The target is an ImmA/IrrE family metallo-endopeptidase from Bacillota.

Target sequence: MINLIDYLWGYAERHGIRCIWFDGSPDEEPYSRLAKYNSKEILVNINWKHANLLPFKVGHITGHLEHNDNHLNEELLKFDRDKIEKNADLYAAGLISGYALKNGFNFTTYRELYFKFGIPLYLLNC

Starting binder sequence: NESEESFYFFSNIFALLLSQLKKLDLKLEEGDEEEEKEVEESLSEIIEEFQNIFEEYEEKGER

Co-folded model of the target and the binder:
Amino acid sequence: MINLIDYLWGYAERHGIRCIWFDGSPDEEPYSRLAKYNSKEILVNINWKHANLLPFKVGHITGHLEHNDNHLNEELLKFDRDKIEKNADLYAAGLISGYALKNGFNFTTYRELYFKFGIPLYLLNC
Amino acid sequence: NESEESFYFFSNIFALLLSQLKKLDLKLEEGDEEEEKEVEESLSEIIEEFQNIFEEYEEKGER
């Protein structure tokens, strides 16, 4: 639990996505890019003002990279941006939930998904 | 395709976990210990089935 960001970082790298820290302003969100030879990268801002959401954001971007094959991205992005964003959110929430369950975390309330695991409140229907 | 499978798998885990935890909150308010135990058993079953599949997805990128 205390190393959630390390888990999601390692998950992304095992799936062929390189994660790189950068030293940005507090307002600069983590983002993805395609580097040389179409390698997938996530750039993670060490100073991001929403540090509690860093693990979720890495999982969200990983979801985009896993689902957004070049053919689908070109066609779907024109017409269904909200659905694509929701799918990446659910991918990250599921990955984090699975990590918590695998490590035997004993939930007492669903709100711990936000307070301890950084899953945004809007996904908890609060 | 394999990326869509992982999406459905992870989305289902989150939905099942959230649903069970919300049921647990409601049953604690009502003081119904029997239904609380049923939710806890359902969570244990989900954890057991999930662990095998989750480990497969964790190892998939190591090749």
């Amino acid at each position: 639990m205390i190393n959630l960001i390390d888990y999601l970082w390692g998950y992304a790298e095992r799936h062929g996505i390189r994660c790189i820290w950068f030293d940005g302003s507090p307002d600069e969100e983590p983002y993805s890019r395609l580097a040389k030879y179409n390698s997938k990268e996530i750039l993670v801002n060490i100073n991001w003002k929403h540090a509690n959401l860093l693990p979720f954001k890495v999982g969200h971007i990983t979801g985009h990279l896993e689902h957004n094959d070049n053919h689908l991205n070109e066609e779907l992005l024109k017409f269904d941006r909200d659905k694509i964003e929701k799918n990446a959110d659910l991918y990250a929430a599921g990955l984090i939930s699975g990590y918590a369950l695998k490590n035997g975390f004993n939930f007492t309330t669903y709100r711990e998904l936000y307070f301890k695991f950084g899953i945004p409140l809007y996904l908890l229907n609060c | 395709n394999e990326s869509e499978e992982s999406f459905y798998f992870f989305s289902n885990i989150f939905a099942l976990l959230l649903s069970q935890l919300k049921k647990l909150d409601l049953k604690l308010e009502e003081g119904d210990e029997e239904e609380e135990k049923e939710v806890e058993e359902s969570l244990s079953e989900i954890i057991e089935e999930f662990q095998n599949i989750f480990e497969e997805y964790e190892e998939k990128g190591e090749r």

All structures and effects on binding described here come from computational prediction, and none has been measured in a laboratory.

## Trial 1: positions 51, 61 and 62

With Q51K, G61V and E62N, predicted binding is essentially unchanged. In the binder's second helix, Lys51 reaches target Lys102, where glutamine had no stable contact. In the tail, Val61 rests against target His15, replacing glycine's backbone hydrogen bond to target Arg14, while Asn62 hydrogen-bonds to that arginine instead of packing against it. Binder Tyr57 loses its bond to His15. These exchanges appear to balance, and the starting design remains the template, the best design so far on which each trial builds.

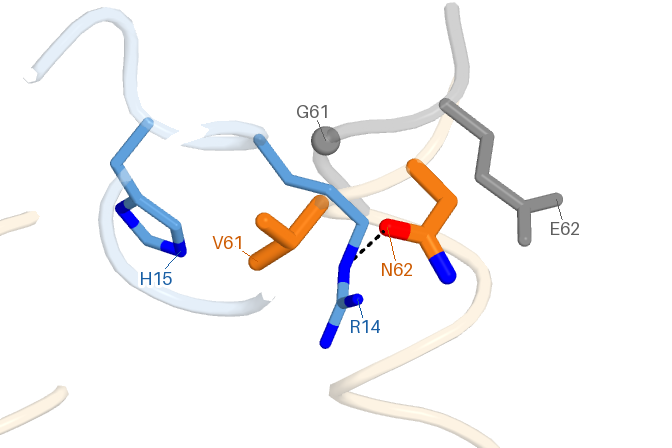
G61V and E62N near target Arg14 and His15, with the old binder overlaid on the new pose, old side chains in gray, new ones in orange and target residues in blue. Only one of the repeated predictions is pictured each time, with dashes for its possible hydrogen bonds; the text follows the consensus of the predictions, so the two can differ.

## Trial 2: position 43

L43R leaves predicted affinity about where it was. Leucine at this second-helix position has no consistent partner, whereas the longer arginine lies against target loop residue Thr108 and hydrogen-bonds to its backbone. Among other shifts, binder Leu17 loses target Ser97 and Leu101, which may offset the gain. The substitution is not kept.

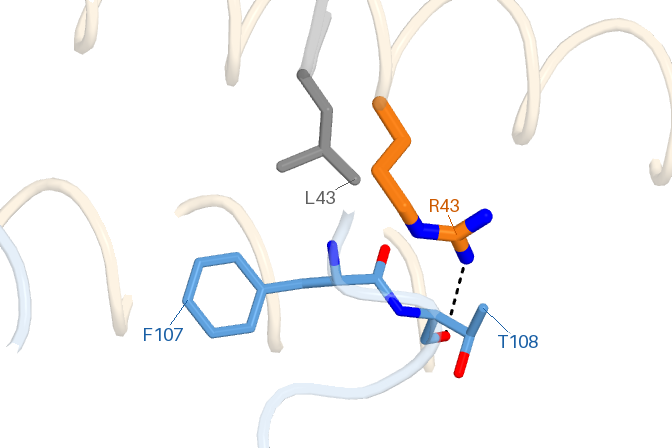
L43R beside target Phe107 and Thr108, with the old binder overlaid on the new pose.

## Trial 3: positions 7, 10 and 18

The combination of F7L, F10P and L18R is predicted to bind far more weakly, and no reliable pose emerges. All three sit in the binder's first helix. In the template, Phe7 meets target His67 and Asn87, Phe10 covers target Tyr91, Gly94 and Leu95, and Leu18 contacts target Tyr110 and Leu124. Losing aromatic rings, interrupting a helix with proline and placing a charge on a hydrophobic patch could each do harm. The template stands.

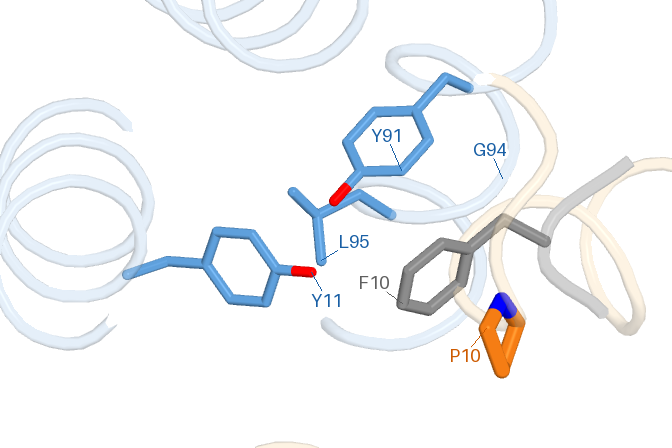
F10P near target Tyr11, Tyr91, Gly94 and Leu95, with the variant overlaid on the template's pose.

## Trial 4: position 7

For F7Y alone, predicted binding is about the same. The binder's ring stays against target His67, trades Asn87 for Tyr91, and gains a hydrogen bond to the backbone of Gly63. The site evidently has room for a hydroxyl, but the new bond brings no clear benefit, and the template retains phenylalanine.

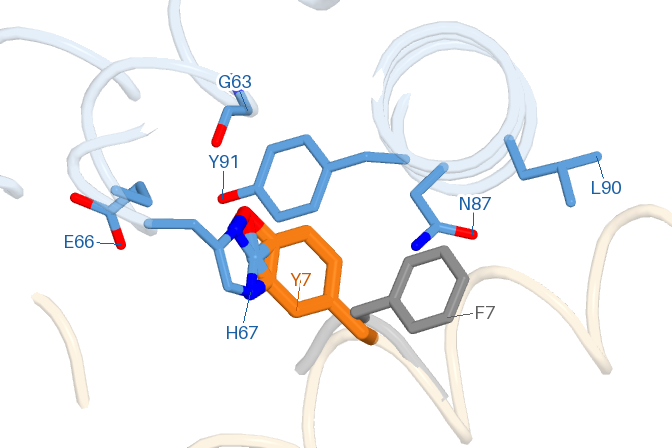
F7Y among target Gly63, Glu66, His67, Asn87, Leu90 and Tyr91.

## Trial 5: positions 7, 10, 14 and 55

Predicted affinity falls sharply with F7Q, F10L, F14H and E55Q, and the binder cannot be placed with confidence. Binder Glu55 only grazes target Lys102, so the lost phenylalanines are likelier causes. Binder Phe14 normally sits among target Leu90, Ala93, Ile119, Leu123 and Leu124, a hydrophobic pocket that should suit the smaller, polar histidine poorly. The individual effects cannot be separated, and the variant is dropped.

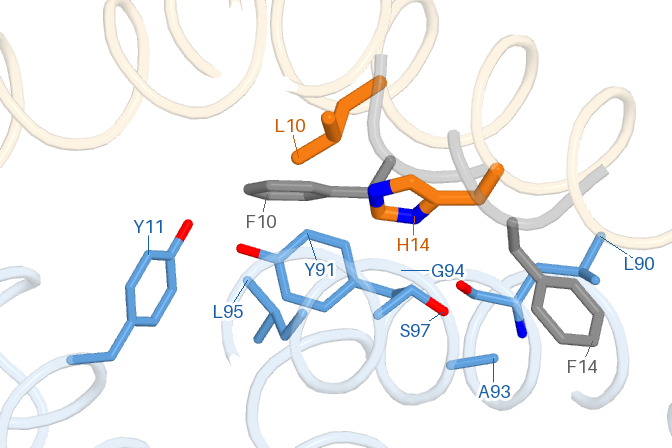
F14H and F10L near target Tyr11, Leu90, Tyr91, Ala93, Gly94, Leu95 and Ser97.

## Trial 6: position 58

E58L scores level with the template in predicted binding. Near the end of the binder's second helix, Glu58 forms a salt bridge with target Lys102 and hydrogen bonds with target Tyr7 and Arg14. Leucine gives these up and leans on target Tyr11. The polar network therefore seems replaceable, perhaps because exposed charges are nearly as well satisfied by water. Glu58 stays in the template.

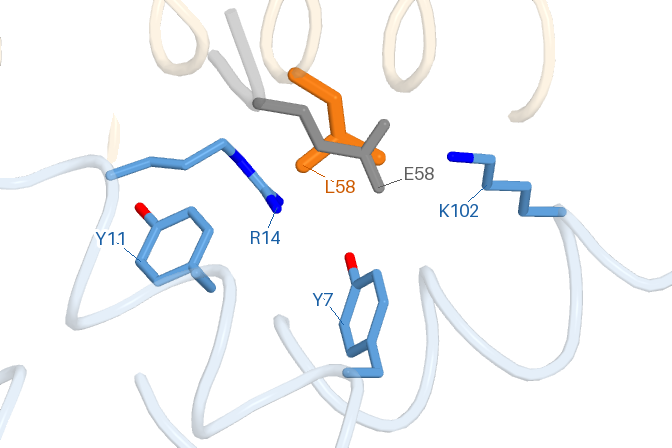
E58L with target Tyr7, Tyr11, Arg14 and Lys102.

## Trial 7: positions 4, 10, 21 and 25

Together, E4D, F10Y, L21A and D25L greatly reduce predicted binding and leave the pose uncertain. In the template, binder Leu21 fits against target Phe107, Tyr110 and Leu113, a surface that alanine is probably too short to cover. Binder Asp25 hydrogen-bonds to target Thr109 and pairs with Arg111, which leucine cannot do. Binder Glu4 only brushes target His67, and position 10 keeps a ring. Damage at positions 21 and 25 is thus plausible but unproven. Nothing is carried forward.

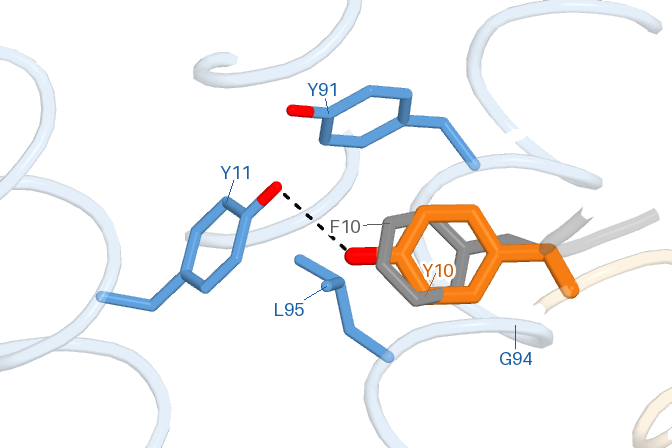
F10Y near target Tyr11, Tyr91, Gly94 and Leu95.

## Trial 8: positions 14, 17 and 55

A variant carrying F14I, L17I and E55T is predicted to bind more weakly. Binder Ile14 still touches target Leu90 and Ala93 and adds Gly94, but no longer reaches Ile119, Leu123 or Leu124. Binder Ile17 loses leucine's contacts with target Ser97, Leu101 and Phe107, and Thr55 has no partner. Hydrophobicity alone seems insufficient here: isoleucine branches close to the backbone and may lack the reach these sites need. The template is unchanged.

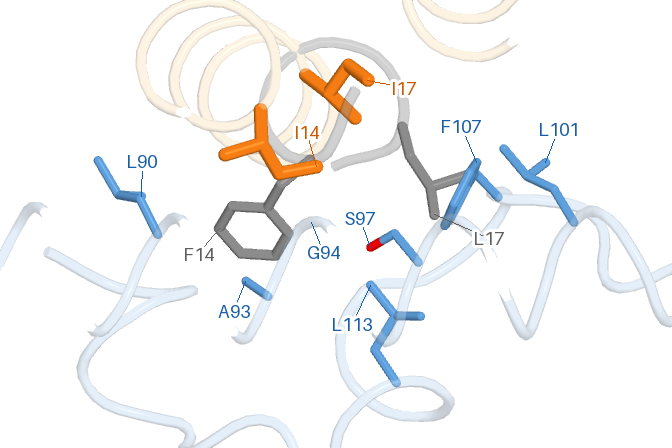
F14I and L17I facing target Leu90, Ala93, Gly94, Ser97, Leu101, Phe107 and Leu113.

## Trial 9: positions 3, 10 and 47

S3N, F10Y and I47Y improve predicted binding. Binder Asn3 keeps serine's hydrogen bond to the backbone of target Glu66 and also nestles against that residue, though the bond to His67 goes. Binder Tyr10 preserves the phenylalanine's contacts and adds target Tyr11. Binder Tyr47 extends beyond target Leu101 to Gly104 and hydrogen-bonds to the backbone of Phe105. The broader coverage may explain the gain, and the tolerance of Tyr10 suggests that the loss in trial 7 arose elsewhere. This variant becomes the template.

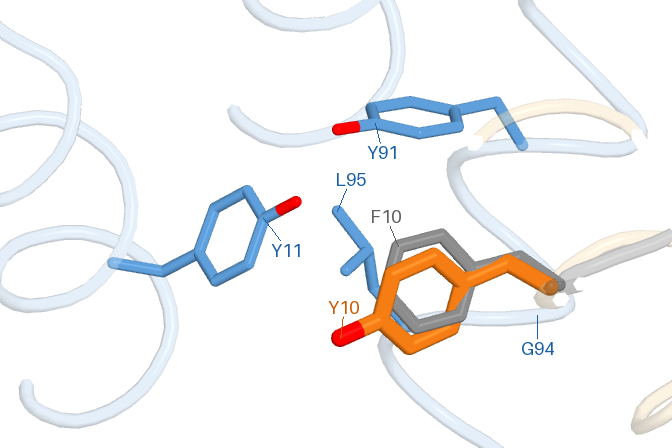
F10Y against target Tyr11, Tyr91, Gly94 and Leu95.

## Trial 10: positions 3, 47 and 63

Predicted affinity falls with N3S, Y47L and R63Q. Binder Ser3 returns to its original hydrogen bonds and gives up the packing on target Glu66. Binder Leu47 holds target Leu101 but loses Gly104 and the bond to Phe105. Neither residue at binder position 63 engages the target. The reduced coverage could matter, although no single substitution can be blamed. The template is retained.

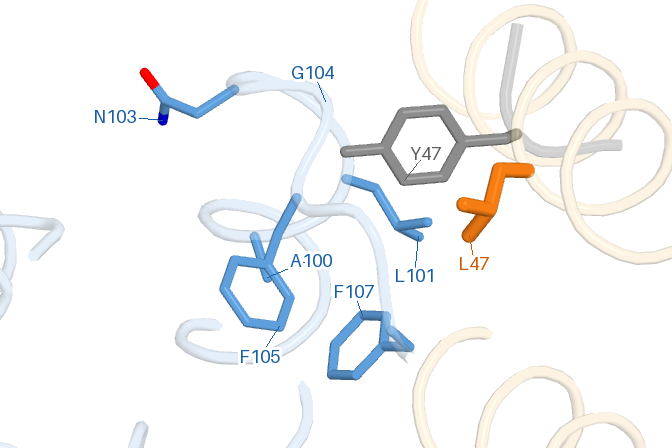
Y47L near target Ala100, Leu101, Asn103, Gly104, Phe105 and Phe107.

## Trial 11: positions 10, 13 and 14

With Y10F, I13N and F14Q, the design scores far below the template in predicted binding and has no dependable pose. Phenylalanine at binder position 10 was accommodated in the starting design, so suspicion falls on the other substitutions. Asparagine replaces the isoleucine lying on target Ser97, and glutamine puts a polar amide where Phe14 filled the pocket around target Leu90 and Ile119. The variant is discarded.

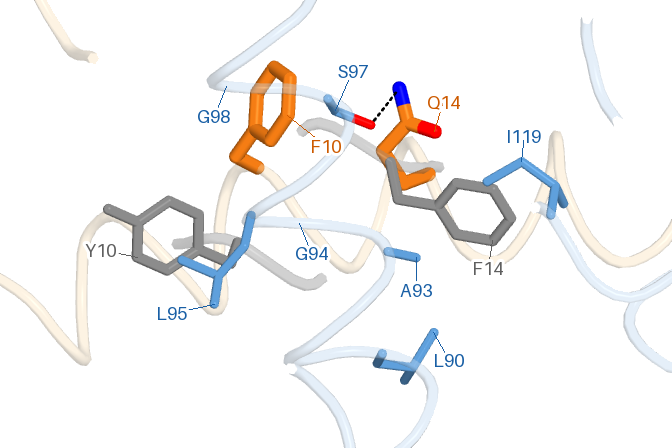
F14Q and Y10F near target Leu90, Ala93, Gly94, Leu95, Ser97, Gly98 and Ile119.

## Trial 12: positions 10, 22 and 28

Y10I, K22T and L28V bring a large drop in predicted affinity, with no convincing placement of the binder. Isoleucine removes the flat ring over target Gly94. Threonine is probably too short to copy binder Lys22, which runs along target Tyr110 and hydrogen-bonds to the backbone of Leu124. Binder Leu28 has only marginal contact with target Thr108, but all three replacements are β-branched and could also destabilize the helix. None is adopted.

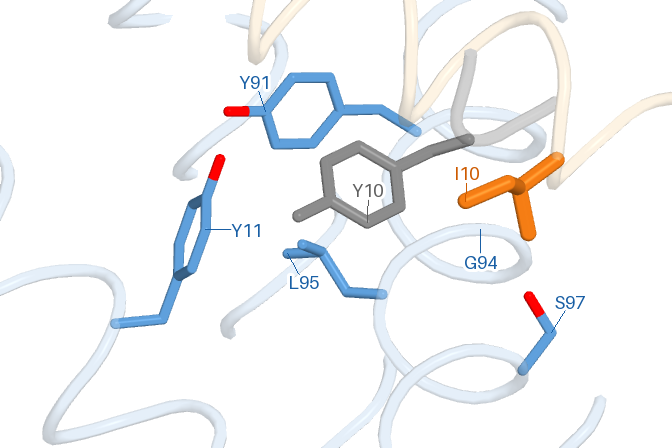
Y10I near target Tyr11, Tyr91, Gly94, Leu95 and Ser97.

## Trial 13: position 11

The single substitution S11I is predicted to bind more tightly. In the binder's first helix, serine touches only target Leu90, while isoleucine spans Asn87, Leu90 and Tyr91. The larger nonpolar side chain probably fills space left open against this target helix. Because nothing else is altered, the gain belongs to Ile11, which enters the template.

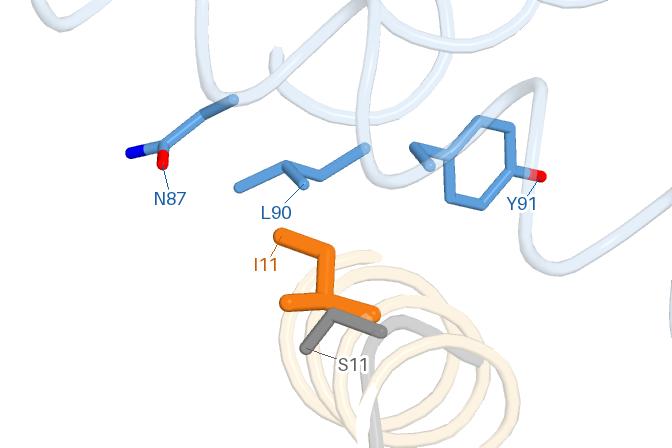
S11I against target Asn87, Leu90 and Tyr91.

## Trial 14: positions 7, 47 and 51

Predicted affinity rises with F7Y, Y47L and Q51K. Binder Tyr7 retains the ring's contacts with target Gly63, His67, Asn87 and Tyr91 and adds a hydrogen bond to the backbone of Ala88. Binder Leu47 loses tyrosine's backbone bond, made to target Phe107 in this template, but fits against Leu101, Asn106 and Phe107. Binder Lys51 exchanges a bond to the backbone of target Leu101 for packing along Leu101 and Lys102. Each substitution appeared earlier in a neutral or unfavorable trial, so the benefit may depend on the combination or the changed surroundings. All three are carried forward.

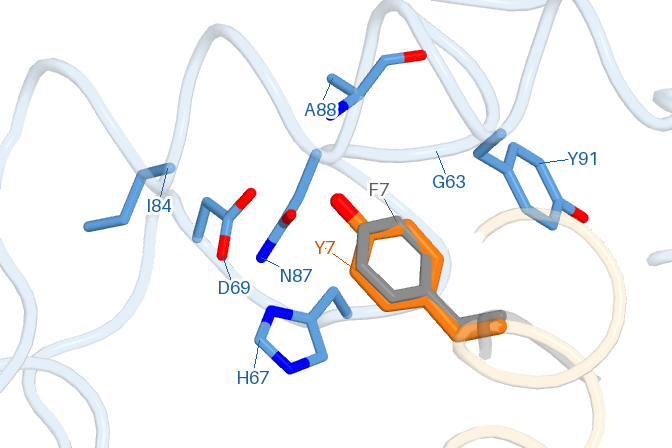
F7Y among target Gly63, His67, Asp69, Ile84, Asn87, Ala88 and Tyr91.

## Trial 15: position 10

On its own, Y10N severely reduces predicted binding. Binder Asn10 touches target Tyr91 but loses Gly94 and Leu95, and binder Phe14 slips away from target Leu113. Glycine has no side chain, so it leaves a hollow on the target helix that a ring can cover and a short amide apparently cannot. This fits the earlier losses in variants with proline, leucine or isoleucine here. The template keeps Tyr10.

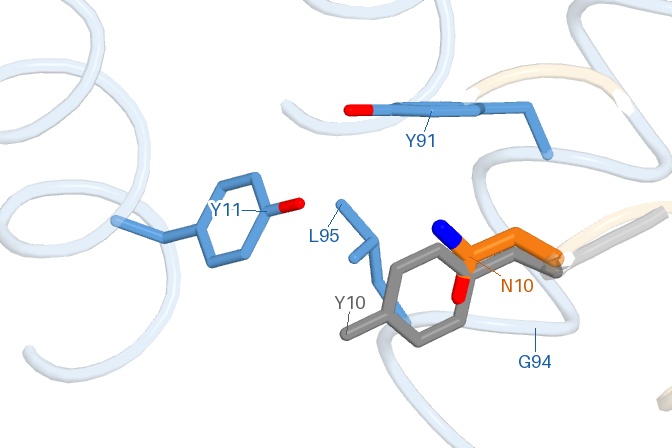
Y10N near target Tyr11, Tyr91, Gly94 and Leu95.

## Trial 16: positions 8, 17 and 51

The set Y8W, L17F and K51G scores below the template in predicted binding. Binder Trp8 settles on target Asn87, and Phe17 engages target Ser97, Leu101 and Phe107, where leucine now makes only glancing contact. Glycine, however, removes most of binder Lys51's packing and may loosen the second helix. The bond from binder Tyr7 to target Ala88 and the salt bridge from binder Glu29 to target Arg111 also disappear. These losses may outweigh the added packing, and the set is not kept.

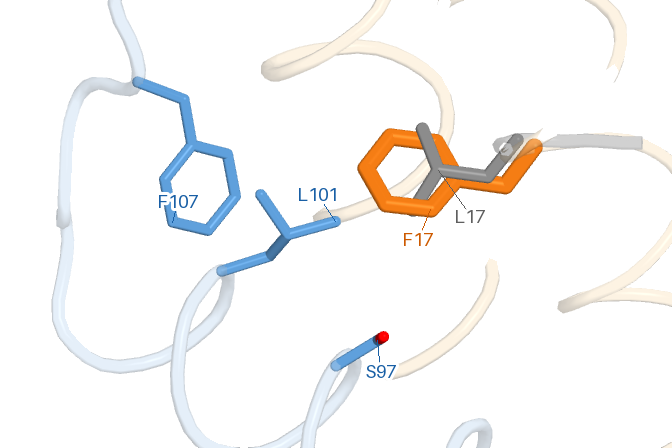
L17F facing target Ser97, Leu101 and Phe107.

## Trial 17: positions 8, 28 and 43

Predicted binding holds steady with Y8Q, L28Q and L43R. Binder positions 8 and 28 hardly engage the target before or after, which may be why they accept glutamine. Binder Arg43 again hydrogen-bonds to the backbone of target Thr108, and as in trial 2 there is no evident gain. The template stays as it is.

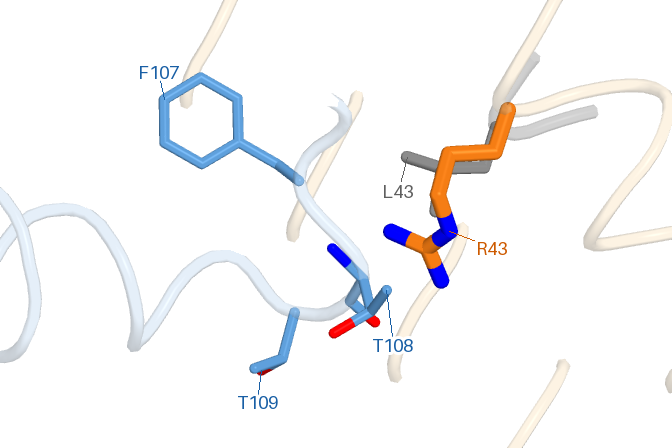
L43R beside target Phe107, Thr108 and Thr109.

## Trial 18: positions 6, 15, 17 and 37

With S6N, A15E, L17F and K37E, predicted binding is improved. Binder Asn6 hydrogen-bonds to target Tyr11, which serine only skimmed, and Glu15 reaches target Leu90, where alanine fell short. Binder Phe17 again spans target Ser97, Leu101 and Phe107, this time with Lys51 intact. Position 37 makes no lasting contact with either charge. Phe17 is a plausible contributor, though its effect is never isolated. All four substitutions are kept.

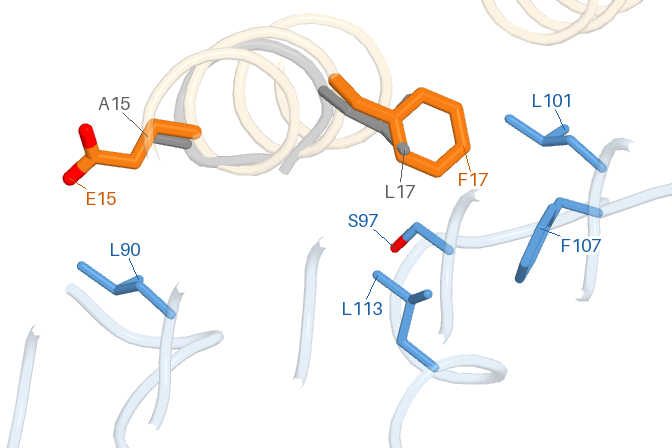
L17F and A15E with target Leu90, Ser97, Leu101, Phe107 and Leu113.

## What the predictions favor

The design from trial 18 is the best overall. It has a confidently modelled interface and is predicted to bind far more tightly than the starting design.

Final binder sequence: NENEENYYFYINIFELFLSQLKKLDLKLEEGDEEEEEEVEESLSEILEEFKNIFEEYEEKGER

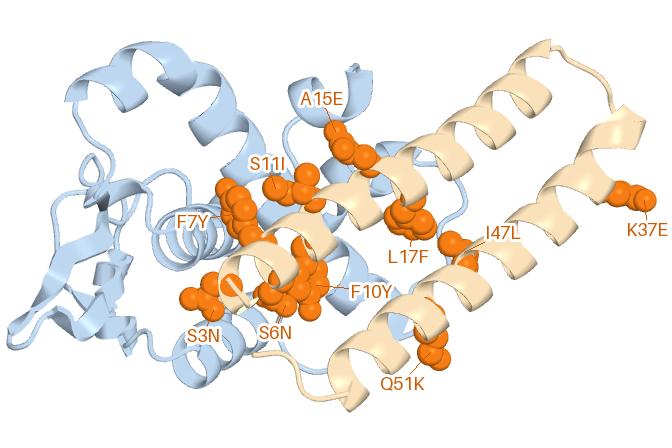
The final complex, with the target in pale blue, the binder in pale orange and side chains that differ from the start as orange spheres.

The predictions favor a continuous aromatic and hydrophobic face on the binder's first helix, laid along the target helix from Asn87 to Leu101. Binder position 10 needs a ring, tyrosine or phenylalanine, over target Gly94 and Leu95, and position 11 benefits from isoleucine against target Leu90 and Tyr91. These are the clearest lessons because single substitutions support them. Grouped substitutions also favor an aromatic residue at 7 beside target His67, phenylalanine at 14 in the pocket near target Ile119, and phenylalanine at 17 toward target Phe107.

Further along the binder, the favored design retains Leu18, Leu21 and Lys22 around target Tyr110, with Asp25 and Glu29 pairing with target Arg111. On its second helix, Leu47, Lys51 and Phe54 gather around target Leu101. Binder positions 8, 28, 43 and 58 and the tail appear more permissive, and an extra hydrogen bond alone does little for predicted affinity.

The predictions argue against small or polar replacements for the binder's central rings, isoleucine at 10, 14 or 17, proline or glycine within the contacting helices, and a charge at hydrophobic position 18.